# Side-chain replacements in a minibinder against a stress-response A/B barrel protein

The target was a stress-response A/B barrel domain-containing protein from Eubacteriales.

Target sequence: MIRHILFWKYTDAVKAQHQEAEALKFLQNSVATMRGRIDGLLCIEIGLNLAGGDYDLIFYAELRDEQALQCFQQHPLHAAHRERCKDLVTARLCGDVRVDTN

Starting binder sequence: SSRLFERFKDGSAASFPREERRDNLEFMIGNAAFYRRQLGPRYGEFLRVVAEAAREFADDEELQAALRELEASQ

Predicted structure:
Amino acid sequence: MIRHILFWKYTDAVKAQHQEAEALKFLQNSVATMRGRIDGLLCIEIGLNLAGGDYDLIFYAELRDEQALQCFQQHPLHAAHRERCKDLVTARLCGDVRVDTN
Amino acid sequence: SSRLFERFKDGSAASFPREERRDNLEFMIGNAAFYRRQLGPRYGEFLRVVAEAAREFADDEELQAALRELEASQ
Repeated sequence: MIRHILFWKYTDAVKAQHQEAEALKFLQNSVATMRGRIDGLLCIEIGLNLAGGDYDLIFYAELRDEQALQCFQQHPLHAAHRERCKDLVTARLCGDVRVDTN
Repeated sequence: SSRLFERFKDGSAASFPREERRDNLEFMIGNAAFYRRQLGPRYGEFLRVVAEAAREFADDEELQAALRELEASQ
């Protein structure tokens, strides 16, 4: 299993317009369009970084294996999600870790 | 921050694959409350743009049902 973890910041536009709460709901609704609809995507969420610091948001997904991760990243539903959200988030930091499932 | 809506309004969404257009149209219909708050007086324009775009997907019963539910709630 792969844990696919991203940290994001809200864009300067979102912050300047005080639209963080609306942006988060939009992002969560957008993530929800992929849940249960991509082969090998086991779970997918986005939420506030409760630890605080330099990043506002954490995206978390579990993929069955590395091939499922590649298929997810190239999937049309993922492409649609990226397009509708690209003005809301920036400063992408990504980590992928393999976890043994016994 | 209504970039997705503007692409459907100006026709540039036509450059995306049909499956992506269908998914994003369903997303806009399902999130109309967000667009109502964002667009304010322009929300009537949003409703017309999504209804027009939905004509490409006339045989998609799930999408058409979602559109009918949205229009009925206005």

All structures and binding effects described here were computed, not measured.

## Trial 1

For this binder, changing asparagine 24 to histidine and glutamate 61 to proline was predicted to hinder binding. The starting design remained the parent, the best design so far.

In the binder's second helix, Asn24 had rested against target Ala80 and hydrogen-bonded to target Arg84, a bond that a rigid histidine ring may struggle to reproduce. Binder Glu61, in the fourth helix, had no lasting target contact. The variant could not be placed reliably on the target, leaving the cause uncertain.

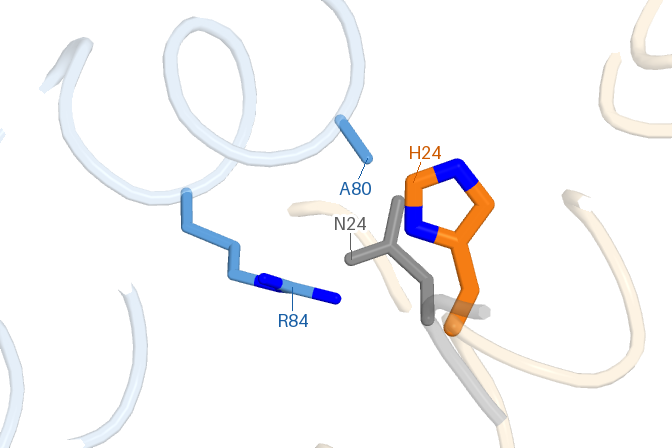
Asparagine 24 to histidine, with the old side chain gray, the new one orange, and target Ala80 and Arg84 blue. In every panel, a dashed line is a polar contact in that particular model; the description keeps to bonds found in a majority of the models.

## Trial 2

The variant with glutamate 20 to aspartate and phenylalanine 27 to valine was predicted to bind about as well as the parent, and was not kept.

Binder Phe27 had spanned target Phe26, Asn29, Ser30, Thr33 and Arg84; the smaller valine reached only Phe26 and Arg84. Shortening binder Glu20 exchanged packing against target Pro76 and Ala79 for a graze of Leu77. The binder also shifted, its N-terminus gaining backbone hydrogen bonds to target Arg84 and Asp87, which may have offset the losses.

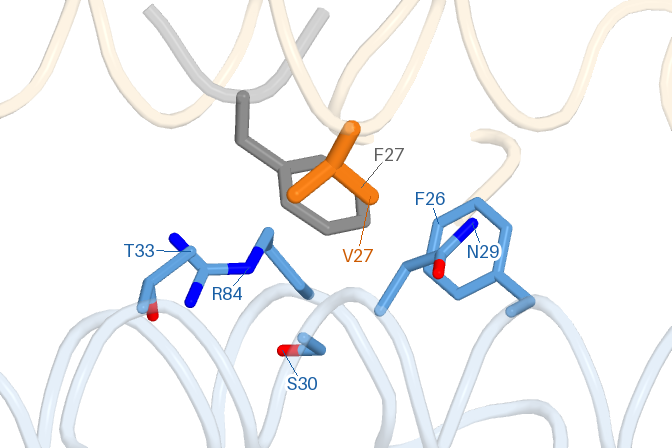
Phenylalanine 27 to valine, beside target Phe26, Asn29, Ser30, Thr33 and Arg84.

## Trial 3

With arginine 3 to asparagine, leucine 4 to histidine and phenylalanine 16 to leucine, predicted engagement with the target faded sharply.

In the binder's first helix, Arg3 had formed a salt bridge with target Asp87, while Leu4 leaned on target Arg84. The binder's loop residue Phe16 had touched target Glu83. No dependable complex emerged, perhaps because charge pairing and nonpolar packing were disturbed together.

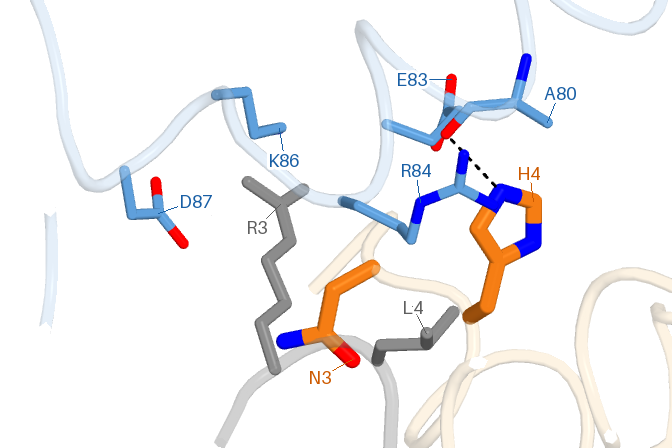
Leucine 4 to histidine and arginine 3 to asparagine, near target Arg84, Lys86 and Asp87.

## Trial 4

Versus the parent, the variant with asparagine 24 to isoleucine and asparagine 31 to serine was predicted to bind far worse.

These binder asparagines had hydrogen-bonded to target Arg84 and Asn29, respectively. Isoleucine's side chain cannot make such a bond, and serine may be too short, although the variant's placement was too uncertain to confirm this.

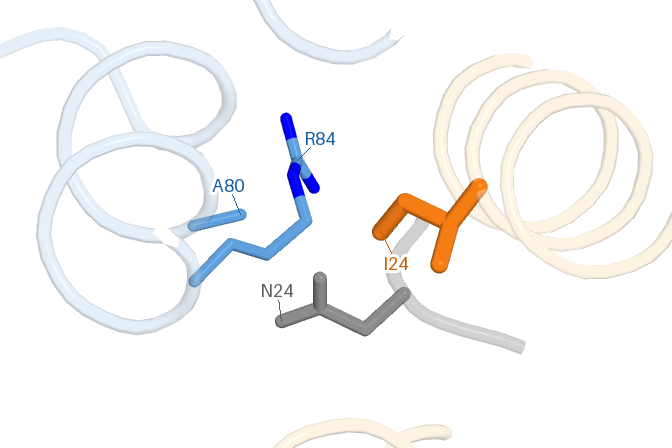
Asparagine 24 to isoleucine, beside target Ala80 and Arg84.

## Trial 5

Changing arginine 3 to glutamate and glutamate 20 to arginine rendered the modelled binder much less sticky toward the target.

Both replacements reversed a charge, and no trustworthy arrangement was found. Binder Arg3 had sat near target Lys86, a like charge, but paired with target Asp87, which glutamate might repel. Binder Arg20 may also have fitted poorly against target Pro76 and Ala79.

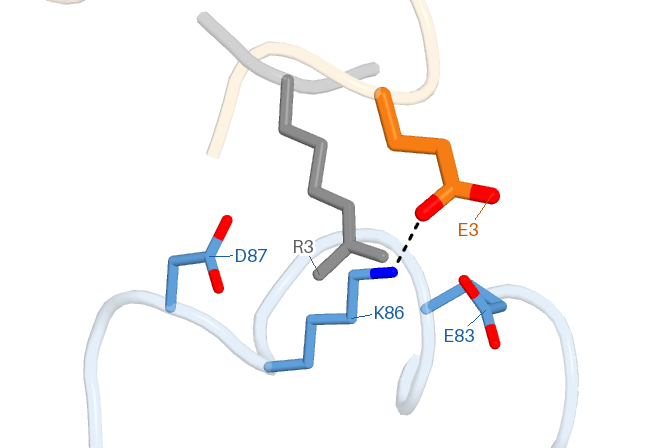
Arginine 3 to glutamate, near target Glu83, Lys86 and Asp87.

## Trial 6

The replacements were glutamate 26 to alanine and asparagine 31 to aspartate. The binder's predicted hold on the target became looser.

Alanine could not preserve binder Glu26's salt bridge to target Arg37. Aspartate kept binder Asn31's shape but lacked its hydrogen-bond donor, which target Asn29 may have needed. The new contacts remained unresolved.

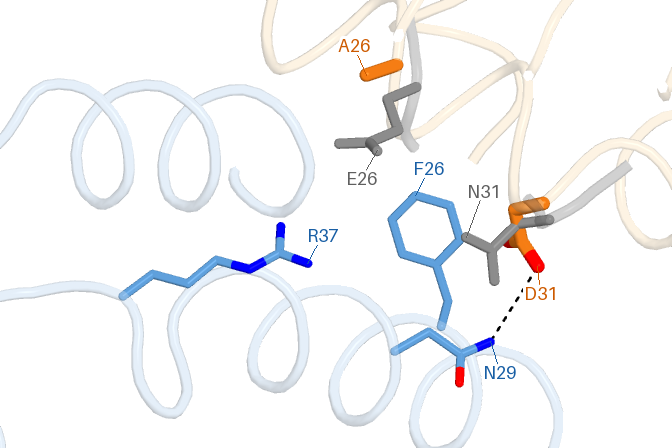
Asparagine 31 to aspartate and glutamate 26 to alanine, with target Phe26, Asn29 and Arg37.

## Trial 7

For this binder, glycine 30 to leucine, glutamine 38 to arginine and valine 50 to isoleucine together hindered predicted binding.

Binder Gln38 had only brushed target Gln19, and binder Gly30 and Val50 had no persistent target partners. With no reliable placement for the variant, the contacts did not explain the decline.

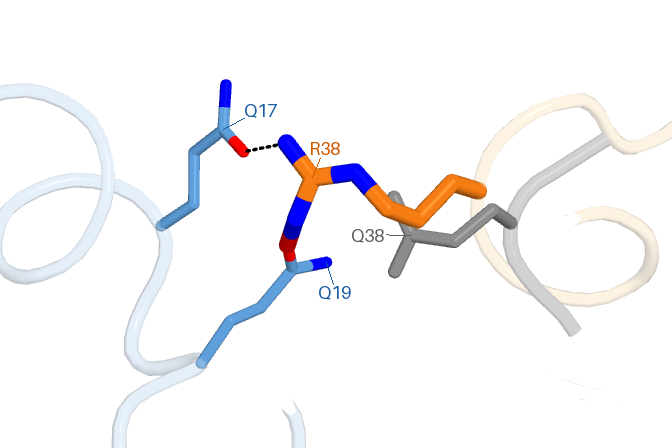
Glutamine 38 to arginine, near target Gln17 and Gln19.

## Trial 8

The variant with phenylalanine 16 to histidine, phenylalanine 27 to glutamine and asparagine 31 to threonine was expected to bind far less avidly than the parent.

Its position on the target was unclear. Nonpolar valine had been tolerated at binder position 27 in trial 2, so glutamine's polarity may have suited the patch around target Phe26 poorly. The other replacements also put contacts with target Glu83 and Asn29 at risk.

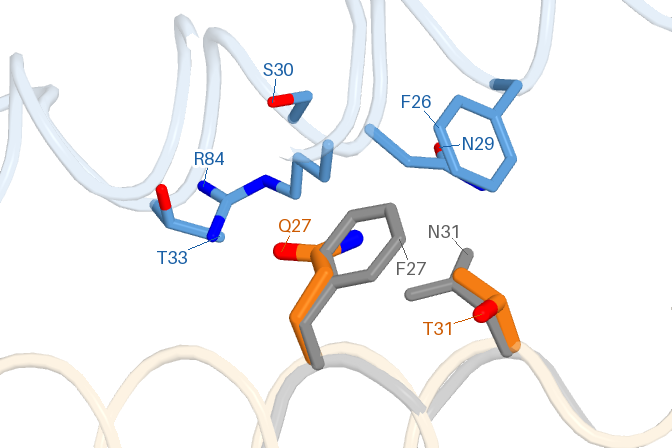
Phenylalanine 27 to glutamine and asparagine 31 to threonine, overlaid on the parent's pose beside target Phe26, Asn29 and Arg84.

## Trial 9

With phenylalanine 16 to methionine, asparagine 24 to glutamine and glutamine 38 to arginine, predicted engagement intensified greatly. This variant became the parent.

Binder Gln24, an amide one carbon longer than asparagine, kept the hydrogen bond to target Arg84 and added one to the backbone of target Ala80. Binder Arg38 formed a salt bridge with target Asp87, while Met16 made no steady target contact.

Elsewhere, binder Ser1 settled against target Phe26 and hydrogen-bonded through its backbone to target Arg84 and Asp87, while binder Asp23 lost its salt bridge to Arg84. No single replacement could be credited; Arg38 had also appeared in the unsuccessful trial 7.

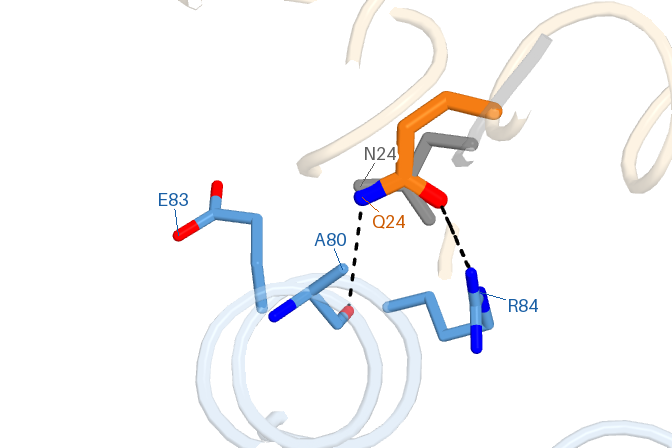
Asparagine 24 to glutamine, beside target Ala80, Glu83 and Arg84.

## Trial 10

Versus the new parent, the variant with arginine 3 to leucine, phenylalanine 34 to methionine and arginine 37 to glutamine was computed to bind far worse.

Binder Arg3 had lain against target Lys86, binder Phe34 against target Glu22 and Phe26, and binder Arg37 had formed a salt bridge with that same glutamate. Removing both the ring and the charge around Glu22 may explain why no convincing complex emerged.

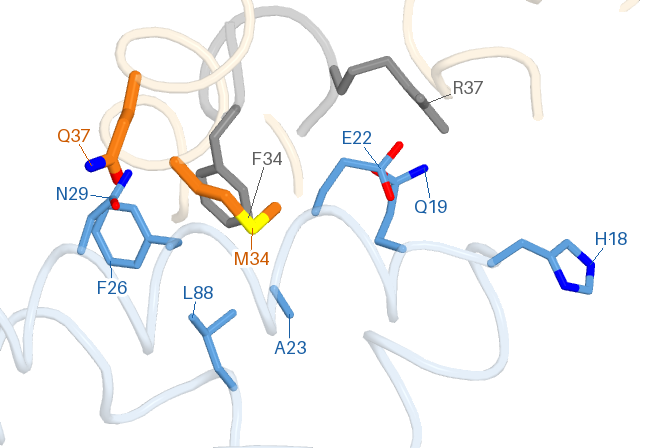
Phenylalanine 34 to methionine and arginine 37 to glutamine, near target Glu22 and Phe26.

## Trial 11

Changing arginine 3 to tryptophan and glutamine 24 to glutamate made the binder far less sticky in the prediction.

Binder Glu24 gained a salt bridge with target Arg84 but, lacking glutamine's donor group, lost the bond to target Ala80's backbone. Binder Trp3 found no steady partner, and binder Ser1 lost its packing and backbone bonds to the target. The new charge pair apparently could not repay those losses.

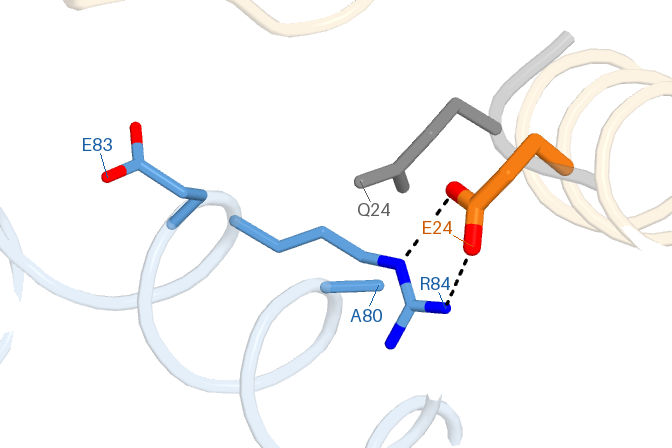
Glutamine 24 to glutamate, beside target Ala80, Glu83 and Arg84.

## Trial 12

The replacements were leucine 4 to serine, glutamine 24 to serine and tyrosine 35 to glutamate. The predicted hold became much looser.

Binder Leu4 and Gln24 had both met target Arg84, and serines probably lacked their reach. Binder Tyr35 had rested on target Phe26, an unpromising neighbor for a carboxylate. The variant's own contacts could not be established.

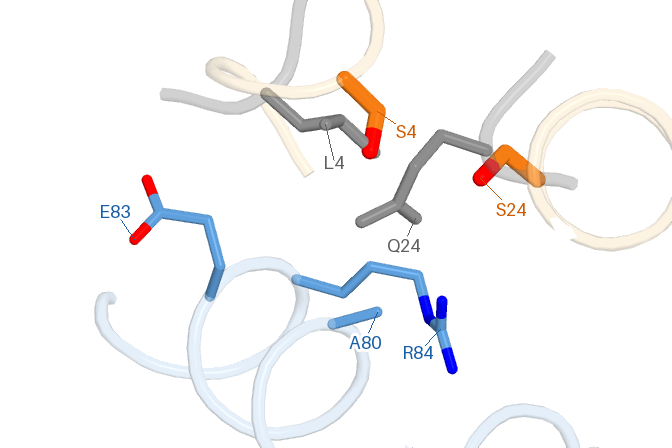
Glutamine 24 to serine and leucine 4 to serine, near target Ala80, Glu83 and Arg84.

## Trial 13

For this binder, glutamine 24 to histidine, phenylalanine 27 to glutamate and phenylalanine 34 to leucine were predicted to hinder binding severely.

The binder gave up both phenylalanines flanking target Phe26, along with the amide linking target Ala80 and Arg84. Burying a charge in place of binder Phe27 was plausibly costly, though there was no dependable structure to show it.

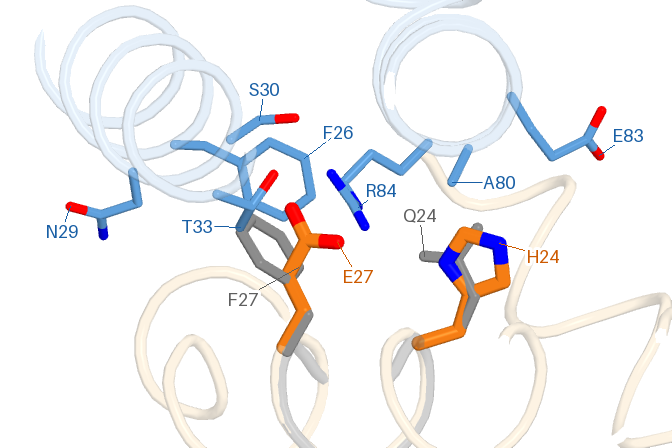
Phenylalanine 27 to glutamate and glutamine 24 to histidine, overlaid on the parent's pose near target Phe26, Ala80 and Arg84.

## Trial 14

The variant with tyrosine 35 to leucine and arginine 38 to leucine was expected to bind much less avidly than the parent.

It had no well-defined placement. Leucine could not replace binder Arg38's salt bridge to target Asp87, and may have covered target Phe26 less well than binder Tyr35's flat ring.

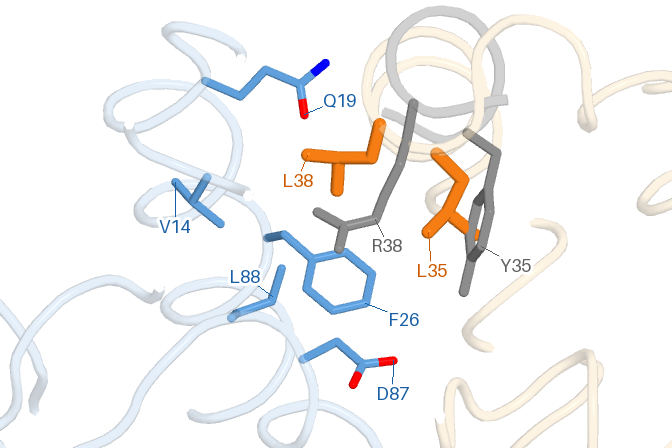
Arginine 38 to leucine and tyrosine 35 to leucine, near target Gln19, Phe26 and Asp87.

## Trial 15

With leucine 4 to phenylalanine, arginine 37 to lysine and arginine 38 to glutamine, computed engagement faded.

Binder Lys37 preserved the salt bridge to target Glu22, but binder Gln38 gave up the one to target Asp87 and merely grazed Gln19. Binder Phe4 lay against target Ala80 and Glu83 instead of Arg84, while binder Glu20 and Gln24 lost their contacts with Ala80. The larger ring may have crowded them out.

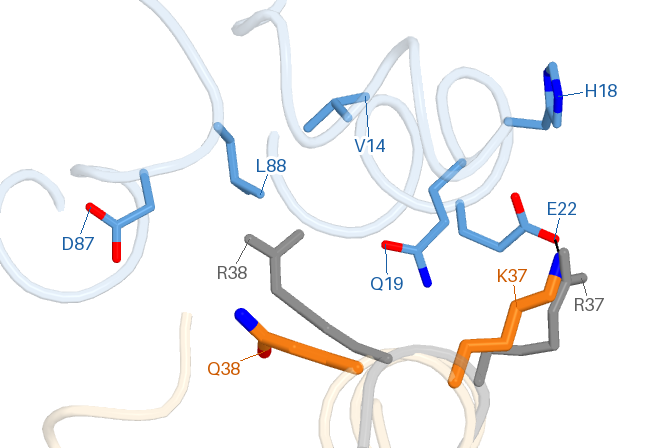
Arginine 37 to lysine and arginine 38 to glutamine, near target Gln19, Glu22 and Asp87.

## Trial 16

Versus the parent, the variant with glutamine 24 to serine and phenylalanine 34 to methionine was predicted to bind far worse.

Serine was probably too short to link target Ala80 and Arg84, and flexible methionine may have been a poor substitute for a ring against target Glu22 and Phe26. The complex was too uncertain to separate these possibilities.

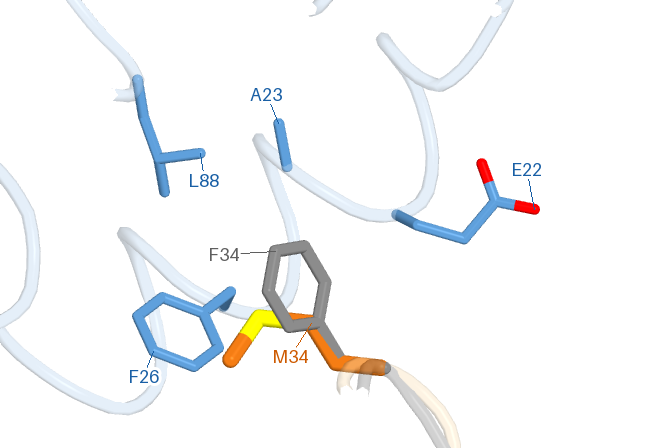
Phenylalanine 34 to methionine, overlaid on the parent's pose beside target Glu22, Ala23, Phe26 and Leu88.

## Trial 17

Changing glutamine 24 to lysine and arginine 38 to glutamate left the modelled binder much less sticky.

In the parent's arrangement, binder Lys24 would face target Arg84, and binder Glu38 would face target Asp87. Like-charge repulsion at both sites could explain why no credible arrangement was found.

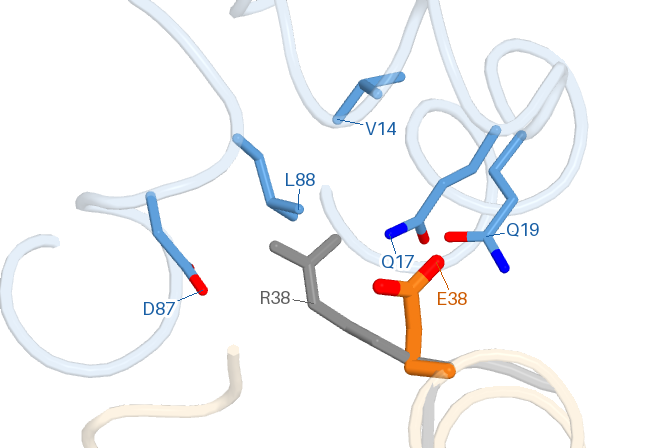
Arginine 38 to glutamate, overlaid on the parent's pose near target Gln19 and Asp87.

## Trial 18

The replacements were phenylalanine 34 to tyrosine and arginine 37 to leucine. The computed hold became far looser.

Leucine removed the charge that had paired with target Glu22. Tyrosine kept the ring that had met target Glu22 and Phe26, but added a hydroxyl that may have been hard to accommodate. The resulting geometry stayed uncertain.

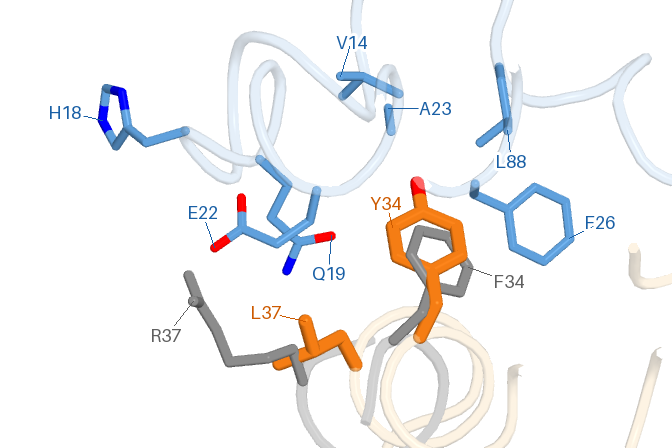
Phenylalanine 34 to tyrosine and arginine 37 to leucine, near target Glu22, Phe26 and Leu88.

## Trial 19

For this binder, serine 1 to alanine and glutamate 61 to proline were predicted to help binding, and both were kept.

Binder Ala1 lost serine's side-chain hydrogen bond to target Asp87 but retained the backbone bonds to target Arg84 and Asp87. It nestled against target Leu88 as well as Phe26, nonpolar surroundings that plausibly suit a methyl group. Binder Arg3 also gained a backbone bond to Asp87. Binder Pro61 had no steady target contact, though an indirect contribution could not be excluded.

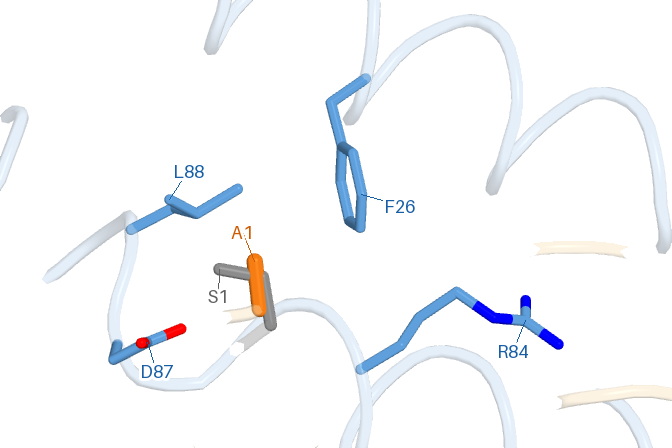
Serine 1 to alanine, beside target Phe26, Arg84, Asp87 and Leu88.

## The final design

The best design came from trial 19 and was predicted to bind far better than the start. It carried serine 1 to alanine, phenylalanine 16 to methionine, asparagine 24 to glutamine, glutamine 38 to arginine and glutamate 61 to proline, and its interface was modelled with confidence.

Final binder sequence: ASRLFERFKDGSAASMPREERRDQLEFMIGNAAFYRRRLGPRYGEFLRVVAEAAREFADDPELQAALRELEASQ

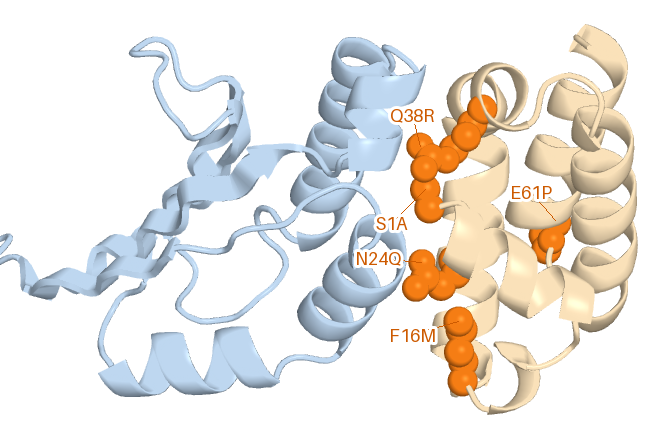
The whole final complex, with the target pale blue, the binder pale orange and the side chains that differ from the start as orange spheres.

## What this target wants from a binder

Because replacements always came in groups, preferences at single positions are inferences. Along the binder's second helix, the predictions favored aromatic rings around target Phe26, supplied by Phe27, Phe34 and Tyr35. They favored neutral amides nearby: binder Gln24 linking target Ala80 and Arg84, and binder Asn31 meeting target Asn29. They also favored positive side chains at binder positions 37 and 38. The first paired with target Glu22; the second paired with target Asp87 in trial 9 but hydrogen-bonded to target Gln19 in the final design.

At the binder's N-terminus, the predictions favored a small Ala1 against target Phe26 and Leu88, with the nearby backbone bonding to target Arg84 and Asp87. Binder Arg3, Leu4 and Arg7 completed this edge against target Lys86, Arg84 and Glu83, respectively.

The predictions disfavored combinations that put charges in place of the binder's aromatic rings, removed its amides at positions 24 and 31, or neutralized or reversed its arginines at positions 3, 37 and 38.